Q: The target is a LysR-family regulatory helix-turn-helix protein from Paracidovorax cattleyae.

Target sequence: MASMYLPHLAYLRAVIEHGSFAAAARVCGVSQPAVSHGMRMLQARFDAPLLVREGRRRVPTELALRVAAESRPLAEGIEALVPGGQGRHPAAPGCCAPA

Starting minibinder: SPLIRRMKAALKRMKKNRREFKARMKRKIAKTTSKKVKAQLKLIKKVYLEMVKADIDDLERMIEEQKRREAAAAN

Folding the sequences together gives this model.
């Protein structure tokens, strides 16, 4: 399908750790719009804000911090199948890893 | 096929991680006394299991498509 959910959890963790969408995109090896899209998808799934604006910064909510903490072990397998994971999987042409 | 083998290995890891996550969340929820925190943990568990199910289903479909593609190429 077009997009898998578990890689978006890696984007959330990177945003929290590195403090910006731009830095998270660099670390994850994806575009900044991809990070932004992933954050919108996660917020829709949780039906709650995960990041809020505080001046010029994006600050994680308490829920986002807990989501990030609880999700870390589960994304490892799928991250290898998407662009910007620990290795691009060449076997996923036309799947959720288009780049 | 090495491609299908890699996809199956990823699927196996996802299922193992799902099982471990479910057990860990069950323990954390049982030990949590704060109603607010317990509700957050229950929400996280529910949403995460829904997401991982969708991703597992997607990966299973991708494996089946790859099997058909490779079978067609062999004919």
């Amino acid at each position: 399908m077009a997009s898998m959910y578990l890689p978006h959890l890696a984007y959330l963790r990177a945003v929290i750790e590195h403090g910006s969408f731009a830095a998270a995109a660099r670390v994850c090896g994806v575009s900044q719009p991809a990070v932004s899209h992933g954050m919108r998808m996660l917020q829709a799934r949780f039906d709650a804000p995960l990041l809020v604006r505080e001046g010029r910064r994006r600050v994680p909510t308490e829920l986002a911090l807990r989501v990030a903490a609880e999700s870390r072990p589960l994304a490892e397998g799928i991250e290898a199948l998407v662009p910007g994971g620990q290795g691009r999987h060449p076997a996923a042409p036309g799947c959720c890893a288009p780049a | 096929s090495p491609l299908i083998r890699r996809m199956k290995a990823a699927l196996k890891r996802m299922k193992k991680n799902r099982r471990e996550f479910k057990a860990r969340m069950k323990r954390k929820i049982a030990k949590t006394t704060s109603k607010k925190v317990k509700a957050q943990l229950k929400l996280i568990k529910k949403v995460y299991l829904e997401m991982v199910k969708a991703d597992i289903d997607d990966l299973e479909r991708m494996i089946e498509e790859q099997k058909r593609r490779e079978a067609a190429a062999a004919n």

A: Every structure and outcome here is computed, and none is measured.

Q: In the first round, is K28E+I44V a predicted downgrade from the starting design?

A: Yes, a downgrade. On the binder's first helix, K28 loses its salt bridge to target E70, which glutamate would probably repel. On the second helix, I44 lies against target L63, R66, V67 and E70, while the shorter valine reaches only E70. Either mutation could be responsible.

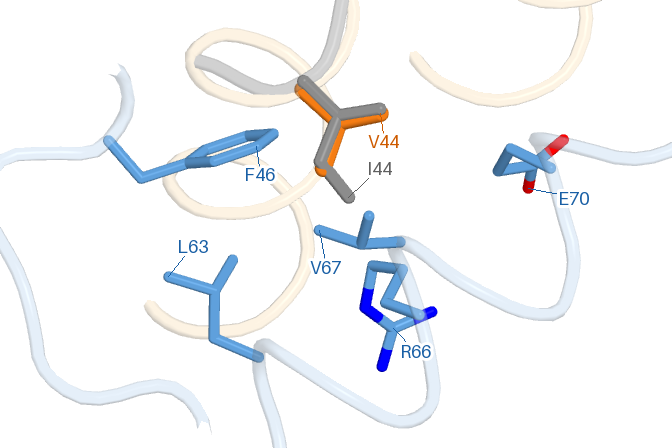
I44V near target L63, R66, V67 and E70, with the old side chain gray, the new one orange and target residues blue. In every panel, a dashed line is a polar contact in that particular model; the description keeps to bonds found in a majority of the models.

Q: Would you keep Y48K or drop it?

A: Drop it; predicted binding suffers badly. Binder Y48, on the second helix, nestles among target L6, L9, S71 and L74. With lysine, no reliable binding arrangement emerges, probably because this oily patch accommodates charge poorly.

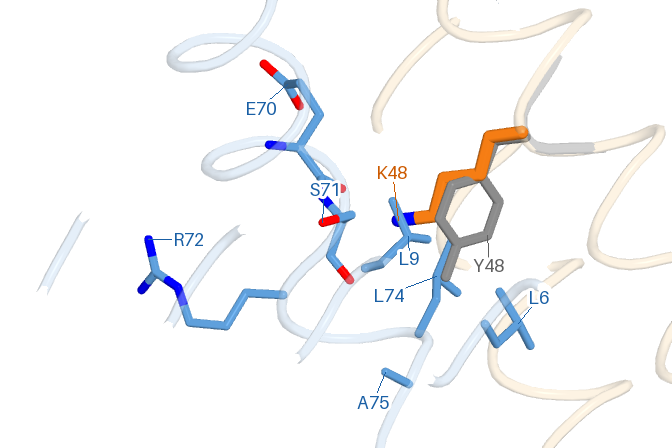
Y48K, laid onto the earlier design's pose, near target L6, L9, S71 and L74.

Q: Might V52A be expected to bind more poorly?

A: No; it should bind better, and it becomes the incumbent. Alanine keeps valine's contact with target L6, and binder L43 gains one with target L63. The smaller, helix-friendly side chain may let the second helix settle more comfortably.

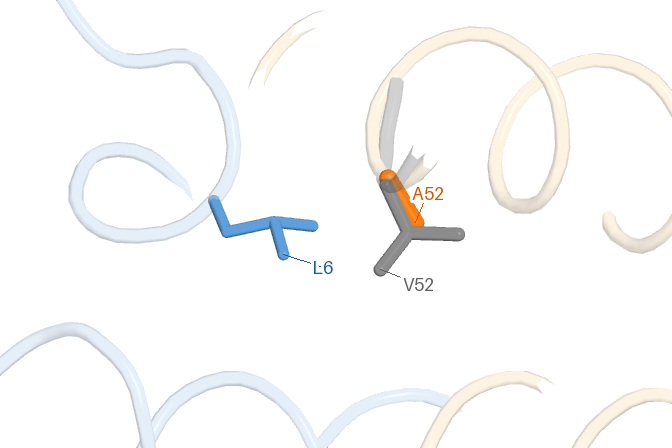
V52A beside target L6.

Q: I'm deciding whether to order N17L. Does it bind better or worse than the incumbent?

A: Worse; predicted binding drops. On the first helix, asparagine grazes target P73, and leucine only brushes P73, L74 and G77. Meanwhile binder R24 loses its hydrogen bond to target E70's backbone, and binder Y48 leaves target L6. Those losses may outweigh such light contact.

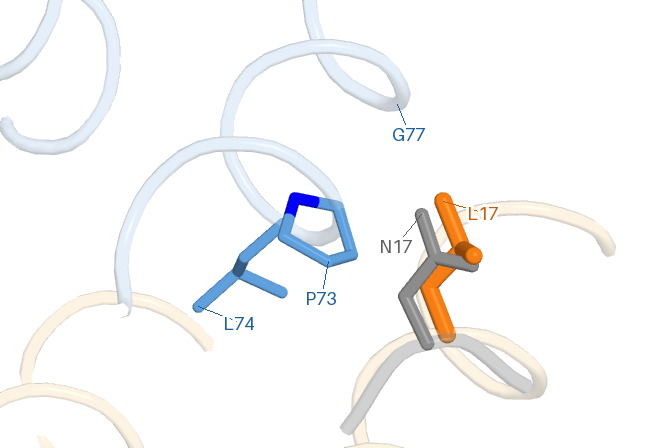
N17L near target P73, L74 and G77.

Q: I only have budget for variants that improve binding. Does M25L qualify?

A: It doesn't; predicted binding is flat. Methionine on the first helix rests against target E70, which leucine hardly reaches, while binder Q40 gains packing against target R66. The methionine contact seems dispensable.

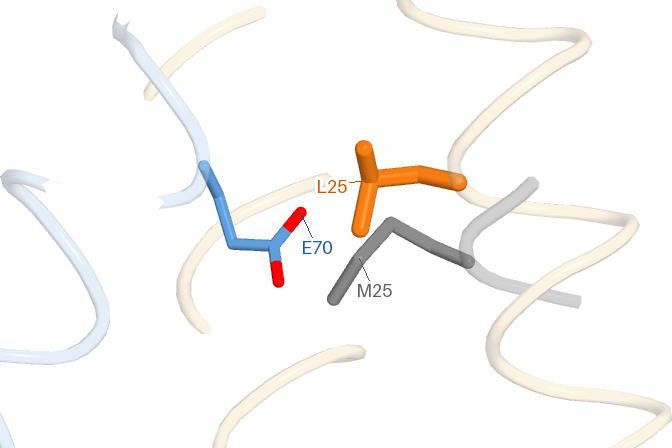
M25L beside target E70.

Q: Should V47P be considered a downgrade?

A: Yes, a predicted downgrade. Valine touches target R45 and F46, and proline retains only F46. Despite gains elsewhere, binder L43 loses target F46 and binder M51 loses target L9. Proline cannot donate a backbone hydrogen bond, so it probably disturbs the second helix.

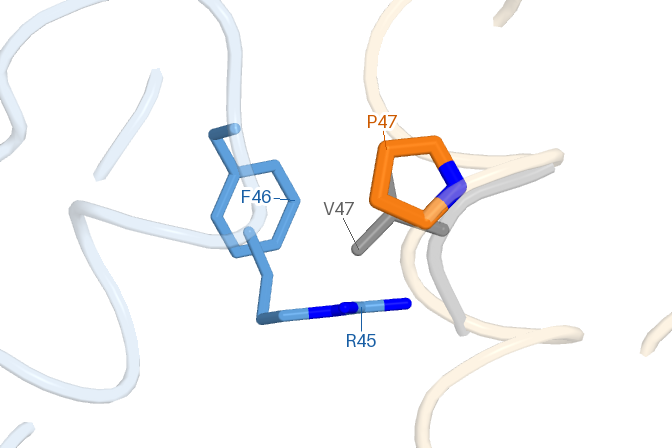
V47P near target R45 and F46.

Q: Keep M51L or drop it?

A: Either way; modelled binding doesn't shift, so the incumbent stays. Methionine extends from the second helix to target Y5, L9, L42 and R45. Leucine keeps only Y5 and R45, suggesting that the longer reach is optional.

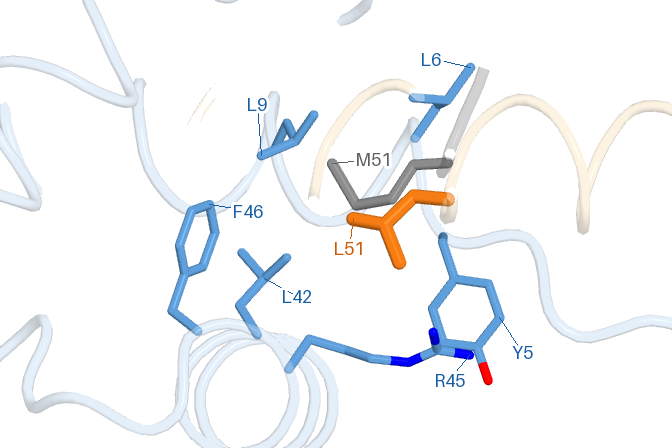
M51L near target Y5, L9, L42 and R45.

Q: Might L41Y bind more poorly?

A: Yes, poorer binding is expected. Leucine on the second helix lies against target R66 and E70, and tyrosine trades that packing for a hydrogen bond to R66. The first helix gains contacts, but binder Y48 and M51 lose target L6 and L9, respectively. The bond apparently cannot repay the lost packing.

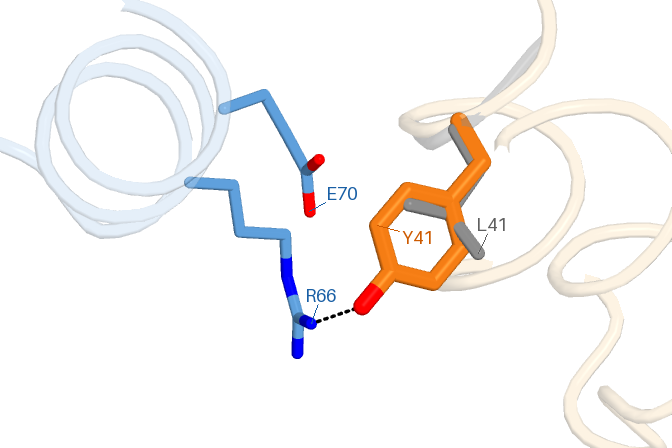
L41Y near target R66 and E70.

Q: If I order I44F, should I expect better or worse binding?

A: Neither, it's predicted to be about the same. Isoleucine meets target L63, R66 and V67, whereas phenylalanine meets L9, F46, V67, E70 and S71. There seems to be room for a ring, but it exchanges some partners for others without net benefit.

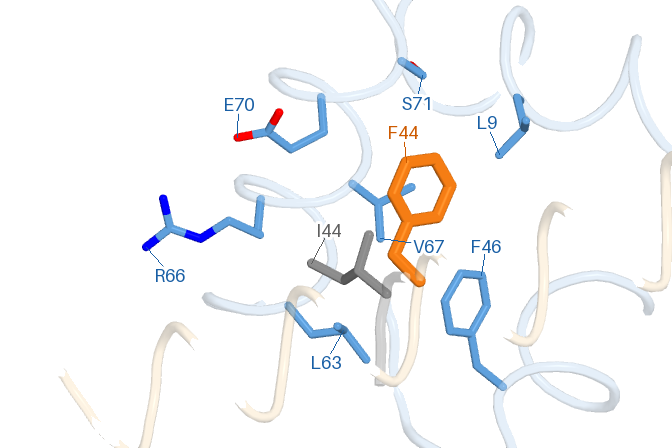
I44F among target L9, F46, L63, R66, V67, E70 and S71.

Q: Does D58F+R61V earn a place in my budget?

A: It doesn't; computed binding is flat. Both sit farther along the second helix. Binder position 58 touches target M4 with either side chain, and position 61 has no lasting target contact either way. Extra hydrophobicity seems to buy little at this edge.

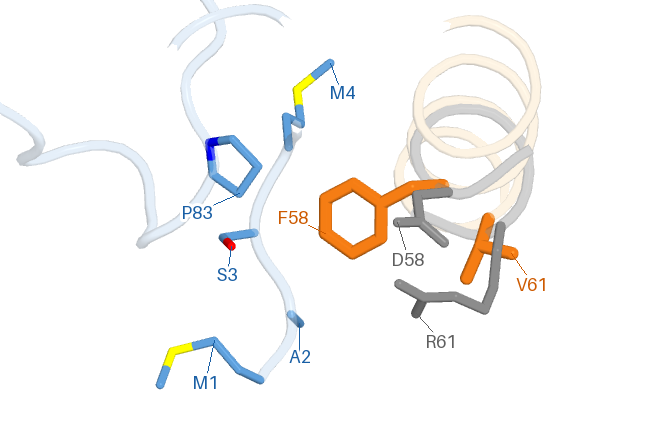
D58F+R61V near target A2, S3 and M4.

Q: Is F21A+Y48F a downgrade from the incumbent?

A: No, essentially a lateral move in the predictions. Binder F21, on the first helix, leans on target E70, while alanine just grazes L74. At position 48, phenylalanine gives up target L6, keeps L9 and L74, and adds F46, V67, E70 and S71. The binder shifts, bringing its R13 against target E76, G77 and I78. Gains and losses may cancel.

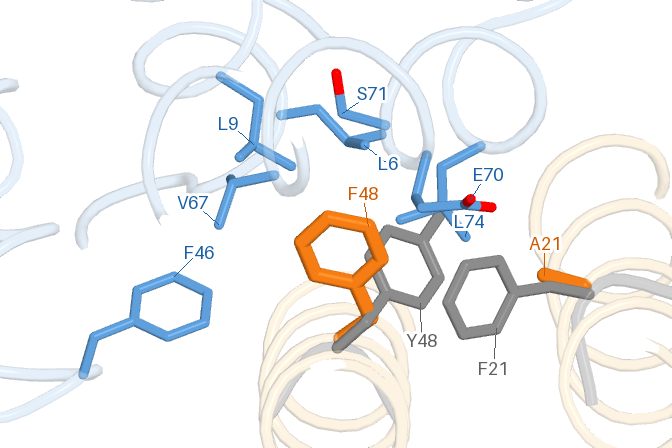
F21A+Y48F near target L6, L9, F46, E70 and L74.

Q: Would you keep Y48H+M51N?

A: Drop it; predicted binding suffers severely. The original binder residues together cover target Y5, L6, L9, L42, R45 and L74, but the variant finds no dependable placement. Polar replacements probably suit this largely hydrophobic surface poorly, though their individual effects cannot be separated.

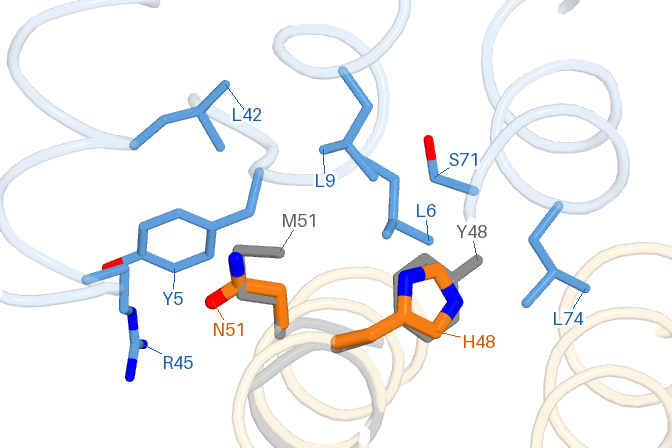
Y48H+M51N, laid onto the earlier design's pose, near target Y5, L6, L9, L42 and L74.

Q: Might N17L+Y48V be expected to bind more poorly?

A: No; it should bind better, and it is the new incumbent, with V52A retained. Valine keeps only target L9 of tyrosine's partners, but binder L17 now sits firmly against target L74, G77 and I78. Binder R13, R24 and M51 pick up target L81, P73 and L6, respectively, although R24 loses its hydrogen bond to target E70's backbone.

Since N17L alone fared worse, the smaller residue at 48 may let the first helix close in. Y48V is never tried alone, so the credit belongs to the pair.

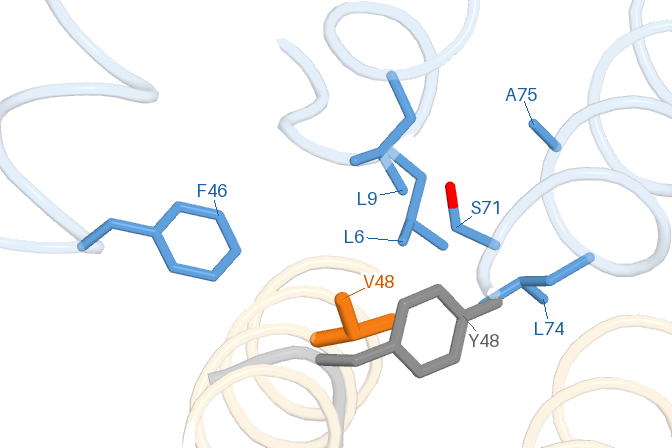
Y48V near target L6, L9 and L74.

Q: Would L17R be a better or worse order than this incumbent?

A: Neither, it's modelled as about the same. Arginine gives up leucine's packing on target G77 and I78, keeps L74, and hydrogen-bonds to the backbone of L74 and E76. Those bonds may offset the lost packing.

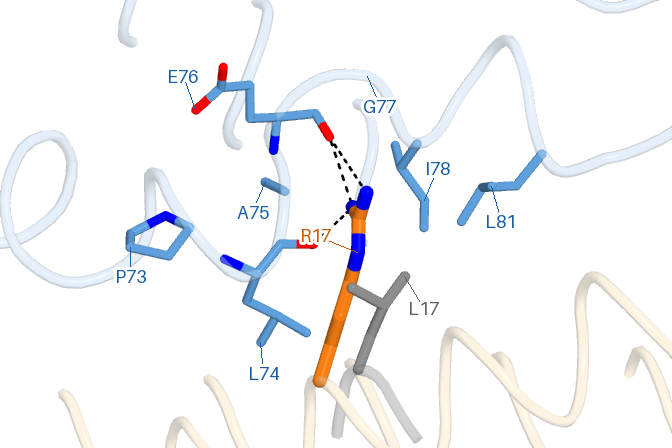
L17R near target L74, E76, G77 and I78.

Q: With money only for improvements, does E50Y qualify?

A: It doesn't; predicted binding is flat. Glutamate on the second helix only skims target R45 in the incumbent. Tyrosine lies against it more fully, but that seems to add little.

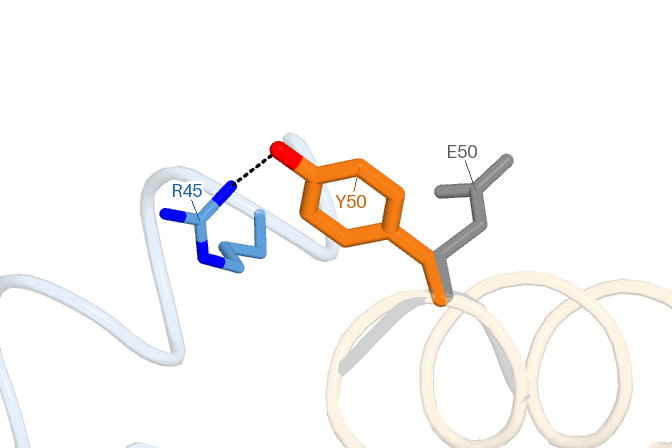
E50Y beside target R45.

Q: Would E50S+M51L count as a downgrade?

A: No, it is predicted to be a lateral move. Serine, like glutamate, scarcely meets target R45. Leucine keeps target Y5 and R45 while giving up L6, L9 and L42, and is tolerated much as before.

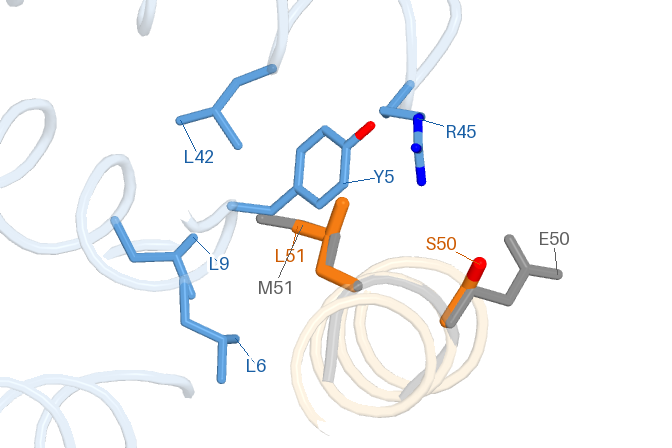
E50S+M51L near target Y5, L6, L9, L42 and R45.

Q: Keep V48F or drop it?

A: Drop it; predicted binding falls sharply. The ring keeps valine's contact with target L9 and adds F46, V67, E70, S71 and L74. However, binder R13, L17 and L43 lose target L81, I78 and L63, respectively. Its bulk may prop the helices away from the target. The earlier tolerated F48 came with binder A21 and N17, so the fit probably depends on its neighbours.

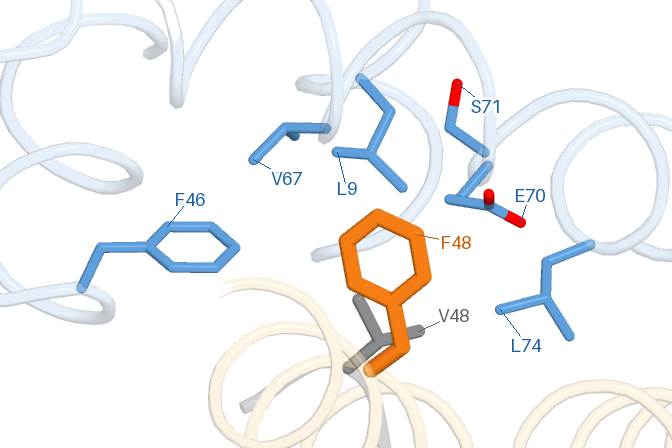
V48F among target L9, F46, V67, E70, S71 and L74.

Q: Might R13W+F21K bind more poorly?

A: Yes, much poorer binding is expected. Tryptophan touches target L81, as arginine does. Lysine keeps phenylalanine's contact with target L74 and adds a salt bridge and backbone hydrogen bond with target E70. Yet binder L17, R24 and L43 lose target I78, P73 and L63, respectively. Either mutation could be unsettling the packing.

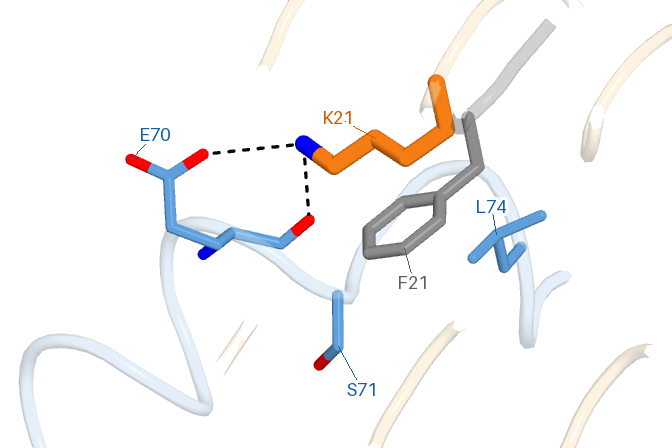
F21K near target E70, S71 and L74.

Q: Should I expect better or worse binding if I order E50D?

A: Neither, the prediction is about the same. Aspartate, like glutamate, makes only glancing contact with target R45, so shortening this side chain seems to matter little.

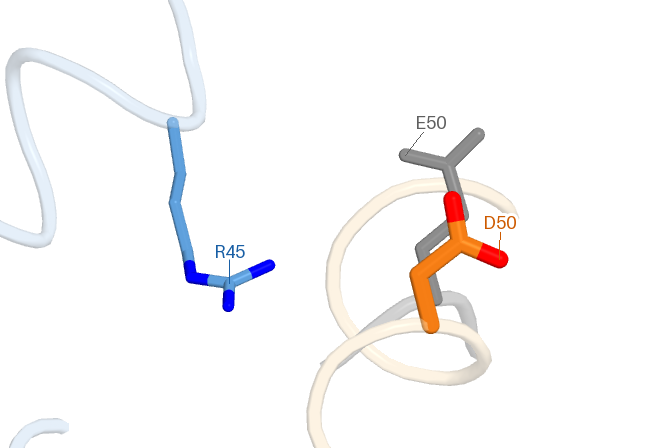
E50D beside target R45.

Q: Which design comes out best overall?

A: The one carrying N17L+Y48V+V52A, which is predicted to bind far better than the start, with a confidently modelled interface.

Final sequence: SPLIRRMKAALKRMKKLRREFKARMKRKIAKTTSKKVKAQLKLIKKVVLEMAKADIDDLERMIEEQKRREAAAAN

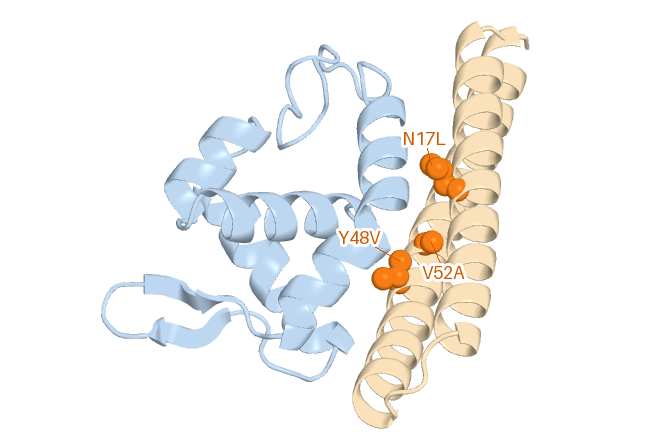
The whole final complex, with the target pale blue, the binder pale orange and the side chains that differ from the start as orange spheres.

Q: What does this target want from a binder?

A: The predictions favor two helices fitted closely to a largely hydrophobic surface. On the binder's second helix, that means valine at 48 against target L9, paired with leucine at 17, and a small alanine at 52 against target L6. Leucine at 41, isoleucine or phenylalanine at 44, valine at 47 and methionine or leucine at 51 complete the packing. On the first helix, binder L17 and F21 cover target L74, and arginine also serves at 17.

The modelled polar contacts pair binder K28 with target E70, K36 with target E62, Q40 with target R66, and D55 with the backbone of target Y5 and L6, though none is tested alone. Binder positions 25, 50, 58 and 61 tolerate the changes tried.

The predictions disfavor lysine at 48, polar residues at 48 and 51 together, proline at 47, tyrosine at 41, and the pairs K28E+I44V and R13W+F21K. They also disfavor a ring at 48 alongside binder L17 and F21, where extra local contacts appear to cost the fit of both helices.